Interviewer: What is the target, and where does the binder sit?

Designer: It is a glycoside hydrolase family protein from Helicobacter pylori, possibly just one domain. The site is mostly helical, mixing hydrophobic and charged side chains. All structures and binding effects here are computed, so experiments might disagree.

Interviewer: The target sequence is: MLCLSRLILAASFLIVDSEGFSPSIYTDYTDKTGHPTIGYGYNLSVYSYESKRITKPQAYGLLTDILKENHKALLSYGWYKNLDAMRRMVILDLSYNLGLSGLFKFKQFIKGYRG

Our starting design, an 80-residue minibinder, is: MKKMIRILKKMIRALYLQAKKDGDDDDDEKDQKTAEKILKEIEKLSKTKKFSEALKEVFKKYEKELSKKGLENFKFILSL

In silico complex, binder last:
């Protein structure tokens, strides 16, 4: 519990610091095609959110919920489970931006199974 | 391919931008400079090579310029 809280807090601070906050939907062009985004880099192509407006508390709640769920799912994989805290934080940051599916696709690119 | 480079940049920044609580920061600064060279080279090579091949080629080219800590970070990336 205590280690989980530190991990989620560290990853959330990294994301809040790097993404900034938007109270309304905008198009994030960090990809060449763009994707709709709200809150703290909340990728609407990956995650659902039914409103066009969001508050900081709502956005932070979504962020931490996703980080907790992704962490729980990733613990079933030895390569993640065996990482130190800093590397887990880095993986969680990526998983939030990409989704778990996107994270595993990125792993495939690293290994040469894609592209 | 720009998406993969952007993801790699984010990952490298997170791995190499750590709080300097250990006191010896010469290796960290050198590794950060080398990491920037690595990113530029990977982006260049990935225009004509598979992403995985560009990573391996650049790792071999720069592995001796990285501190032990910096080398472990790059090996972590390659082990994904």
């Amino acid at each position: 519990m205590l280690c989980l809280s530190r991990l989620i807090l560290a990853a959330s601070f990294l994301i809040v610091d790097s993404e900034g906050f938007s109270p309304s939907i905008y198009t994030d062009y960090t990809d060449k095609t763009g994707h709709p985004t709200i809150g703290y880099g909340y990728n609407l192509s990956v995650y659902s959110y039914e409103s066009k407006r969001i508050t900081k508390p709502q956005a932070y709640g979504l962020l931490t919920d996703i980080l907790k769920e992704n962490h729980k799912a990733l613990l079933s994989y030895g390569w993640y489970k065996n990482l130190d805290a800093m590397r887990r934080m880095v993986i969680l940051d990526l998983s939030y931006n990409l989704g778990l599916s996107g994270l595993f696709k990125f792993k495939q690119f690293i290994k040469g199974y894609r592209g | 391919m720009k998406k993969m480079i952007r993801i790699l940049k984010k990952m490298i920044r997170a791995l190499y931008l750590q709080a300097k609580k250990d006191g010896d920061d010469d290796d960290d600064e050198k590794d950060q400079k080398t990491a920037e060279k690595i990113l530029k080279e990977i982006e260049k090579l990935s225009k004509t090579k598979k992403f995985s091949e560009a990573l391996k080629e650049v790792f071999k080219k720069y592995e001796k310029e990285l501190s032990k800590k910096g080398l472990e970070n790059f090996k972590f990336i390659l082990s994904l």

Would ordering R6Y with L15K give me a better binder?

Designer: No, a far worse one is predicted. In the binder's first helix, Arg6 forms a salt bridge with target Asp31, and Leu15 rests against target Met86 and Val90. The variant has no reliable placement. Lysine may suit that greasy patch poorly, but neither substitution is isolated.

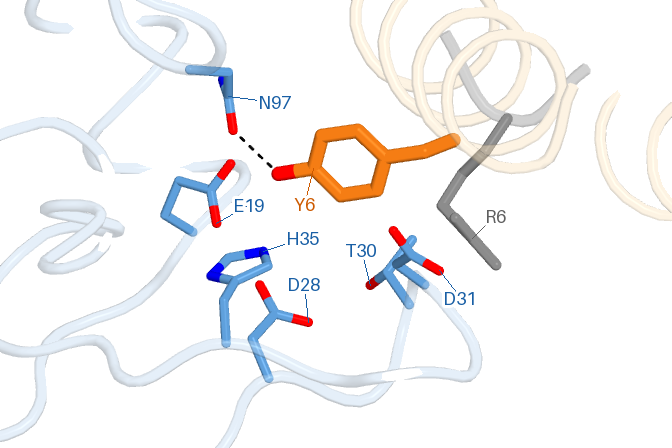
R6Y, with the old side chain gray, the new one orange, and target residues including Thr30 and Asp31 blue. In every panel, a dashed line is a polar contact in that particular model; the text counts only contacts that most of the models share.

Interviewer: Is K3A with L8H neutral for binding?

Designer: No, it is predicted to be very detrimental, leaving no clear binding position. Both first-helix residues only graze the target, Lys3 at Asp31 and Leu98, Leu8 at Phe106, so contacts hardly explain the loss.

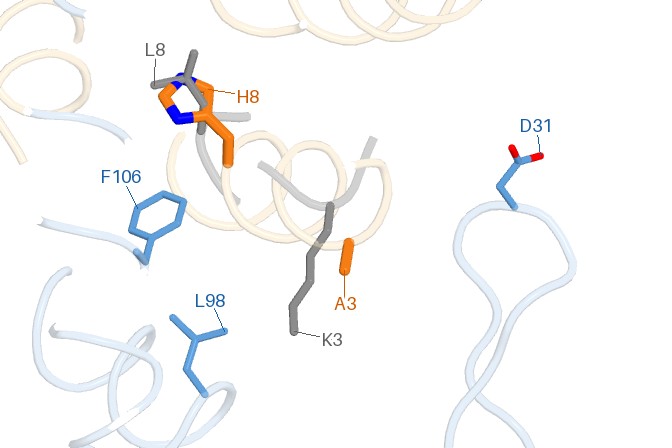
K3A and L8H near target Asp31, Leu98 and Phe106.

Interviewer: Suppose R6N and K50G are introduced. What happens?

Designer: Binding is expected to weaken. Asn6 keeps a hydrogen bond to the backbone of target Thr30 but loses the salt bridge. In a binder loop, Gly50 gives up lysine's contacts with target Gly112 and Gly115. Either loss could matter.

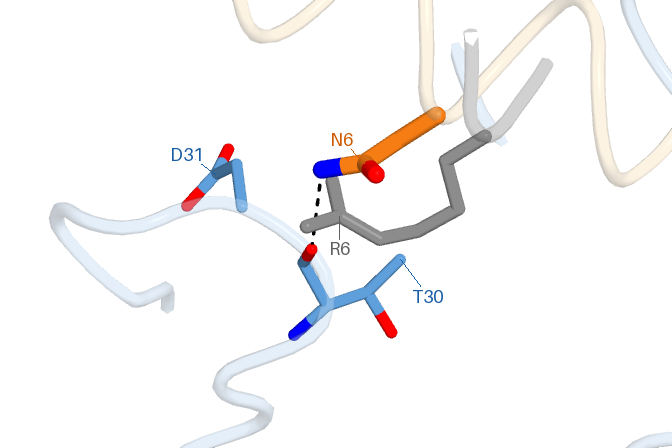
R6N beside target Thr30 and Asp31.

Interviewer: Would a variant with N73Y and I77F lose grip?

Designer: Yes, its predicted grip loosens sharply. In the fourth helix, Asn73 hydrogen-bonds to target Arg87, and Ile77 brushes target Ile110. With two aromatics there, no dependable complex emerges, perhaps through crowding.

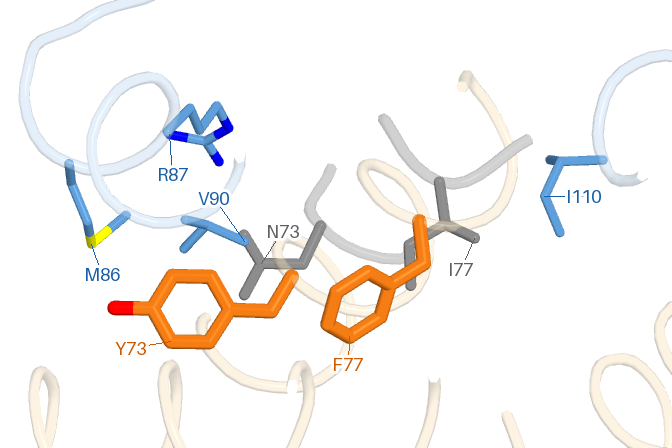
N73Y and I77F with target Met86, Arg87, Val90 and Ile110.

Interviewer: Would L55W with N73F be a better binder to order?

Designer: No, it is computed to be much worse, and its placement is uncertain. Leu55, in the third helix, originally touches target Ile110. Phenylalanine cannot reproduce asparagine's hydrogen bond to target Arg87, though tryptophan's bulk may also contribute.

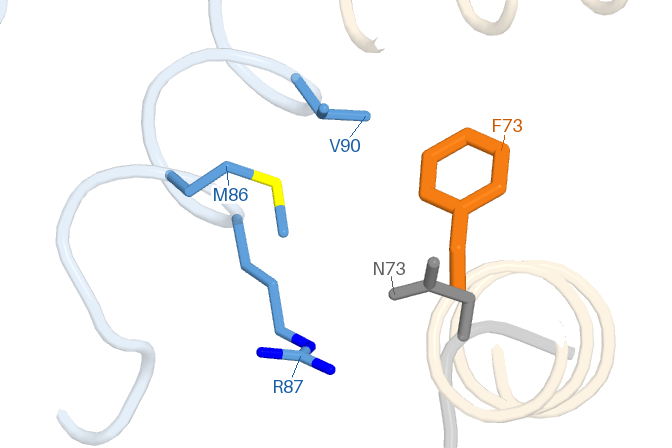
N73F near target Met86, Arg87 and Val90.

Interviewer: Is K10T with K50D a neutral change?

Designer: No, it is strongly detrimental in the prediction, with no settled arrangement. Lys10, in the first helix, pairs with target Asp93. Threonine lacks its charge and reach, while Asp50 reverses the charge facing target Gly112. Both could hurt.

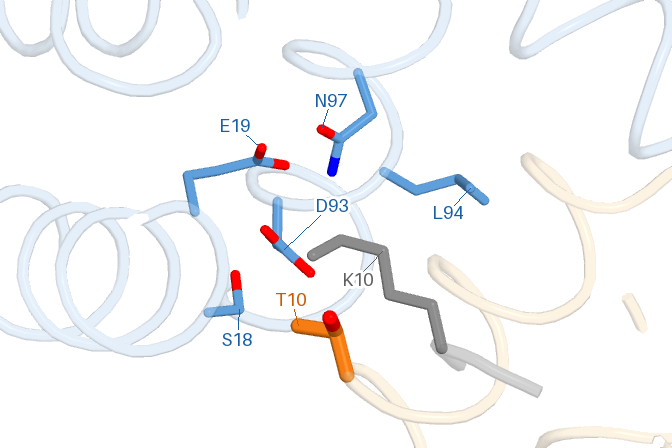
K10T with target Asp93, Leu94 and Asn97.

Interviewer: What happens if M11F and K50S go in?

Designer: Modelled binding weakens greatly. In the first helix, Met11 touches target Leu94, and Phe11 adds Val90 and Ile91. However, Ser50 makes no lasting contact, and binder Lys10 loses its salt bridge. The added packing apparently fails to compensate.

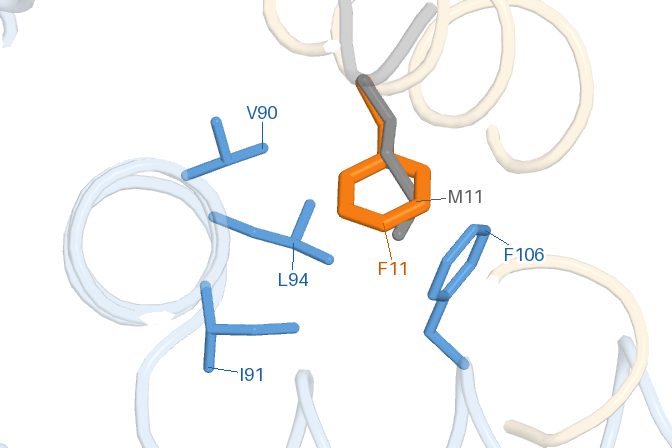
M11F among target Val90, Ile91, Leu94 and Phe106.

Interviewer: Would K10R with F76R loosen the grip?

Designer: Yes, severely, according to the prediction, which cannot place the binder reliably. Arg10 preserves a positive charge, but Arg76 replaces a fourth-helix ring lying against target Leu83, Arg87 and Ile91. I suspect charge is unwelcome there.

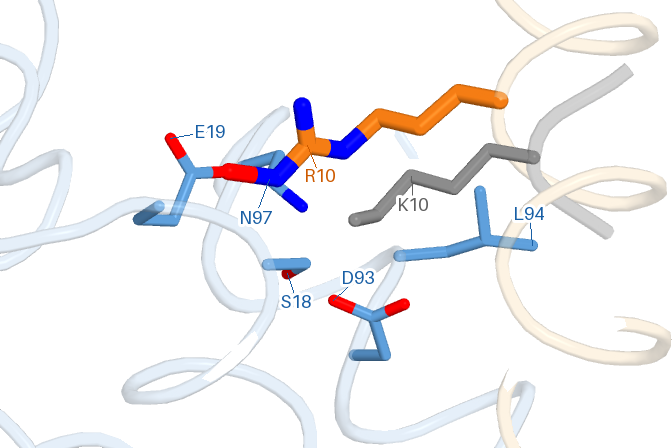
K10R near target Glu19, Asp93 and Asn97.

Interviewer: Would ordering K10R with Q32M get me a better binder?

Designer: Yes, a better one is predicted, and it becomes the working design. Arg10 keeps the bridge to target Asp93, adds another to Glu19 and hydrogen-bonds to Ser18. Its broad charged tip can span both acids. Binder position 32, in the second helix, makes no steady contact either way, so arginine is the likelier cause, though it is not isolated.

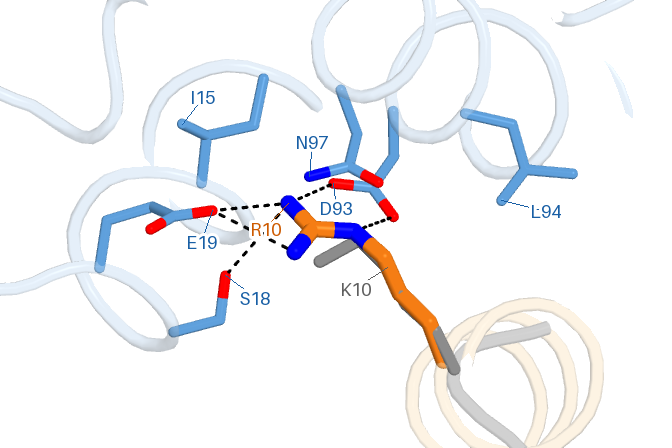
K10R with target Ser18, Glu19, Asp93 and Leu94.

Interviewer: Is adding Q18N and I77A neutral?

Designer: No, the computed effect is very detrimental. Gln18, in the first helix, touches target Met86, and Asn18 adds Met89. Ala77 loses a faint contact with target Ile110, which binder Phe51 and Leu55 also release. That wider loosening may be the cost.

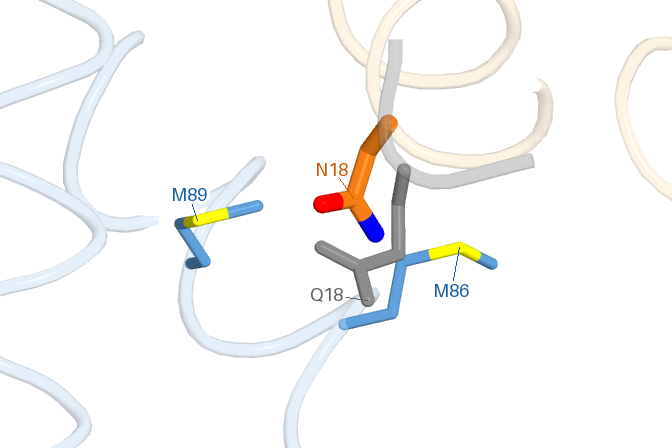
Q18N beside target Met86 and Met89.

Interviewer: Suppose the next step introduces R6Y and L17W. What then?

Designer: Binding is expected to improve, and both join the working design. Leu17, in the first helix, hardly reaches the target. Tryptophan's large ring covers target Phe13, Leu14 and Met89 and hydrogen-bonds to target Asp17. Tyr6 lies against target Thr30 and Asp31, without arginine's hydrogen bond. This step alone cannot divide the credit.

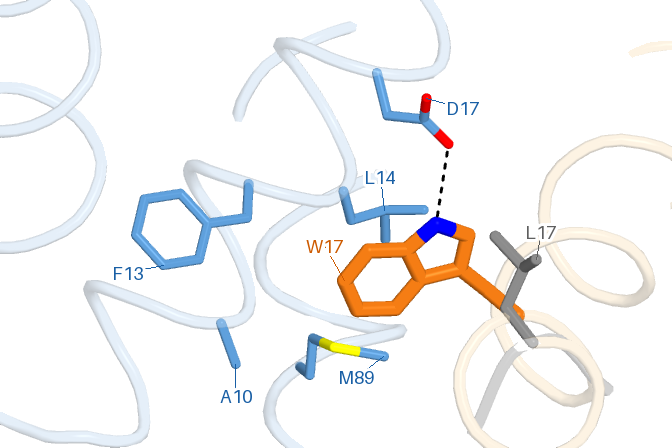
L17W among target Phe13, Leu14, Asp17 and Met89.

Interviewer: Would a Q18L variant lose grip?

Designer: Yes, its modelled grip loosens. Gln18 now has no stable contact, whereas leucine reaches target Met86 and Met89. But binder Arg10 loses packing against target Asp93 and Leu94, suggesting that the helix sits less well.

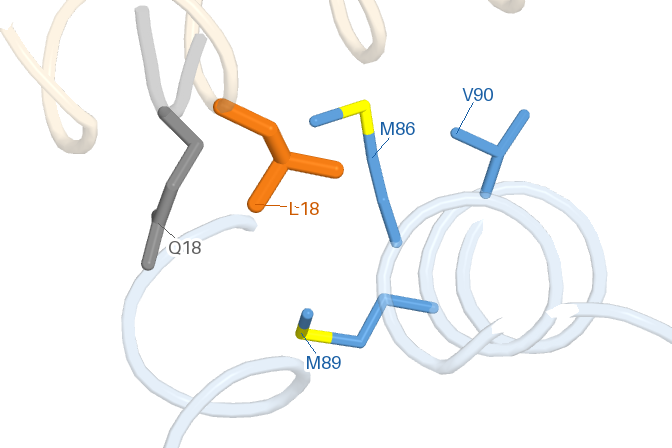
Q18L near target Met86, Met89 and Val90.

Interviewer: Would ordering Y6R together with Q18L improve on what I have?

Designer: No, it is predicted to be far worse. Arg6 regains its hydrogen bond to target Thr30 and bridge to Asp31, while Leu18 again meets the methionines. The drop exceeds that of Q18L alone, suggesting tyrosine is preferable, though these contacts don't explain why.

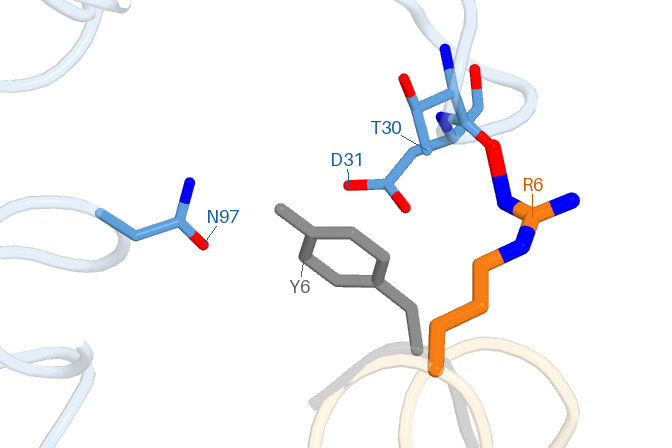
Y6R with target Thr30, Asp31 and Asn97.

Interviewer: Is W17L neutral?

Designer: No, it is highly detrimental to predicted binding. Leucine only skims target Leu14 and Asp17, losing the ring's packing and hydrogen bond. This lone reversal isolates Trp17 as a major contributor.

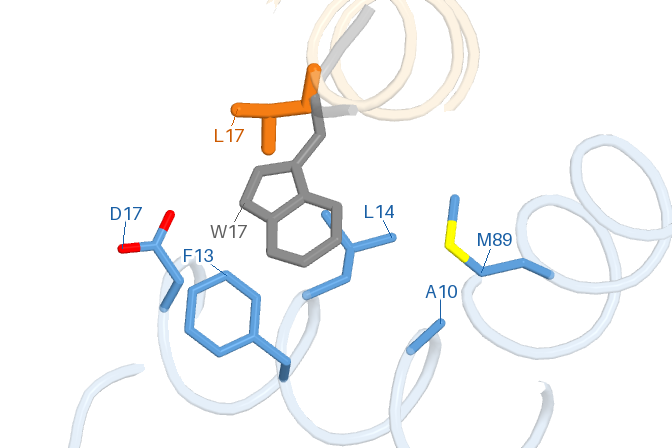
W17L beside target Phe13, Leu14, Asp17 and Met89.

Interviewer: What would N73Q do to binding?

Designer: It is expected to weaken it. Glutamine still hydrogen-bonds to target Arg87, but binder Phe76 loses target Val90, and binder Arg13 loses target Ser18. The extra length may shift the fit.

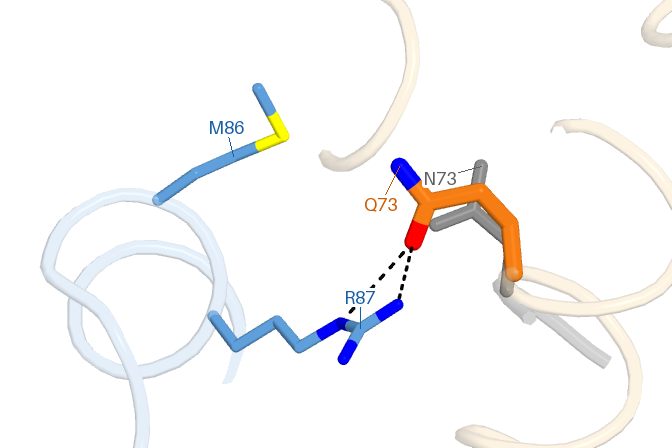
N73Q with target Met86 and Arg87.

Interviewer: Would F51D cost any grip?

Designer: Yes, the computed grip loosens. Phe51, in the third helix, leans on target Phe109 and Ile110, while aspartate keeps only Phe109. A small acid probably covers that nonpolar surface poorly.

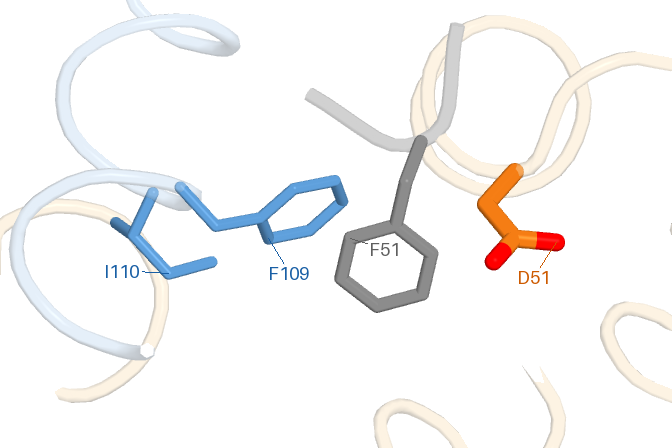
F51D against target Phe109 and Ile110.

Interviewer: Would K3M give me a better binder?

Designer: No, a worse one is predicted. Methionine touches target Asp31 more steadily than lysine does, but removes a positive charge near that acid, which may matter. Binder Arg10 also loses contact with target Leu94.

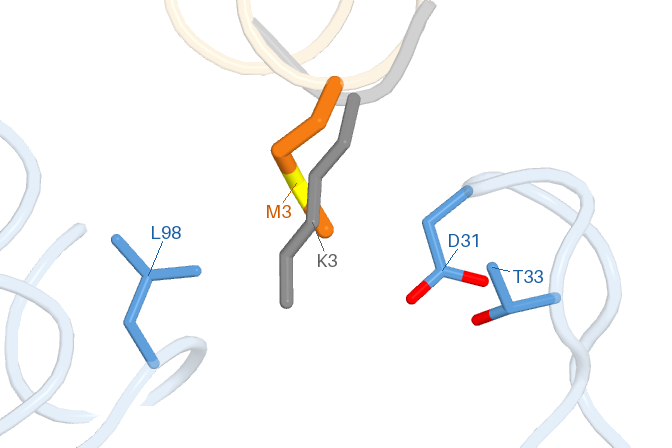
K3M near target Asp31, Thr33 and Leu98.

Interviewer: Is F76Y neutral as far as binding goes?

Designer: No, it carries a large predicted penalty. Tyrosine retains target Leu83 and Arg87 but loses Val90 and Ile91. As with arginine here, a polar group seems ill suited to this hydrophobic spot.

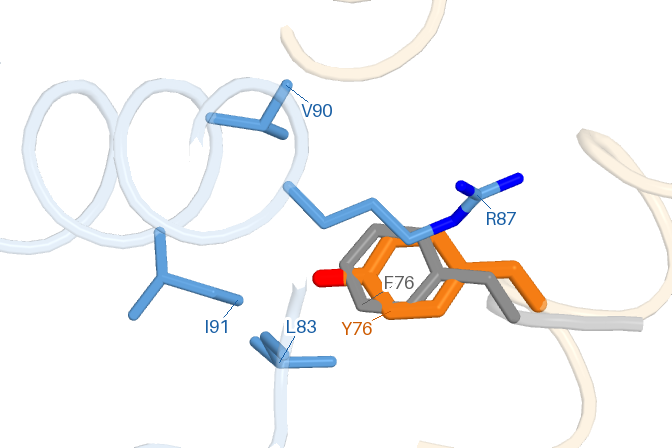
F76Y among target Leu83, Arg87, Val90 and Ile91.

Interviewer: Suppose L55E is introduced. What happens?

Designer: Predicted binding improves, so the working design takes it. Leucine's contact with target Ile110 gives way to a salt bridge with target Arg114, while binder Met4 and Leu8 pick up Ile110. The design seems to gain a charge pair while keeping that hydrophobic residue covered.

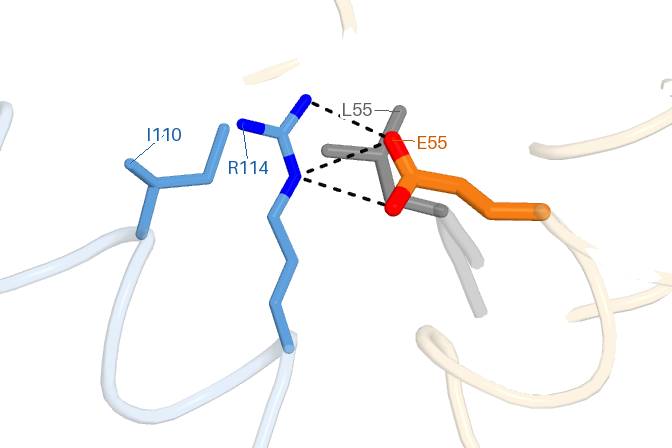
L55E with target Ile110 and Arg114.

Interviewer: Which design is best overall?

Designer: The one carrying R6Y, K10R, L17W, Q32M and L55E. It is predicted to bind far better than the start, with a confidently modelled interface. Its sequence is: MKKMIYILKRMIRALYWQAKKDGDDDDDEKDMKTAEKILKEIEKLSKTKKFSEAEKEVFKKYEKELSKKGLENFKFILSL

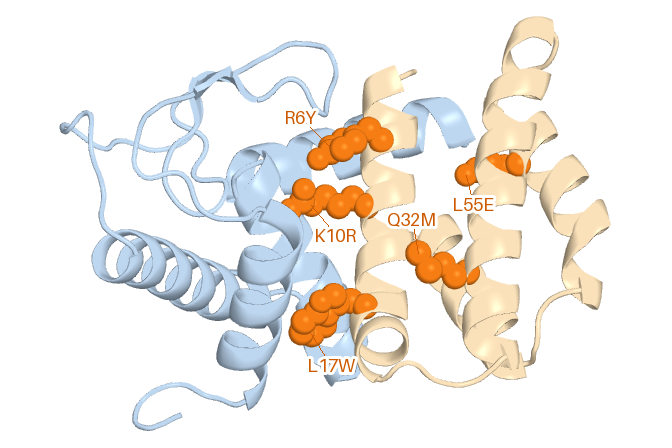
The final complex, with the target pale blue, the binder pale orange and the changed side chains as orange spheres.

Interviewer: What does this target want from a binder?

Designer: The predictions favor a hydrophobic first-helix face, with Met4, Ile7, Met11 and Leu15 covering target residues such as Val90, Leu94 and Phe106. They favor tryptophan at binder position 17 for packing plus a hydrogen bond, phenylalanine at 76, compact asparagine at 73 and probably tyrosine at 6. Around these, they favor complementary charges: binder Arg10 facing target Glu19 and Asp93, and binder Glu55 facing target Arg114.

On the binder, they argue against shrinking Trp17, making position 76 polar, enlarging Asn73, putting aspartate at 51, or replacing Lys3 or Gln18 with greasy side chains. A new local contact can come with a poorer fit elsewhere, so judge each substitution across the whole interface.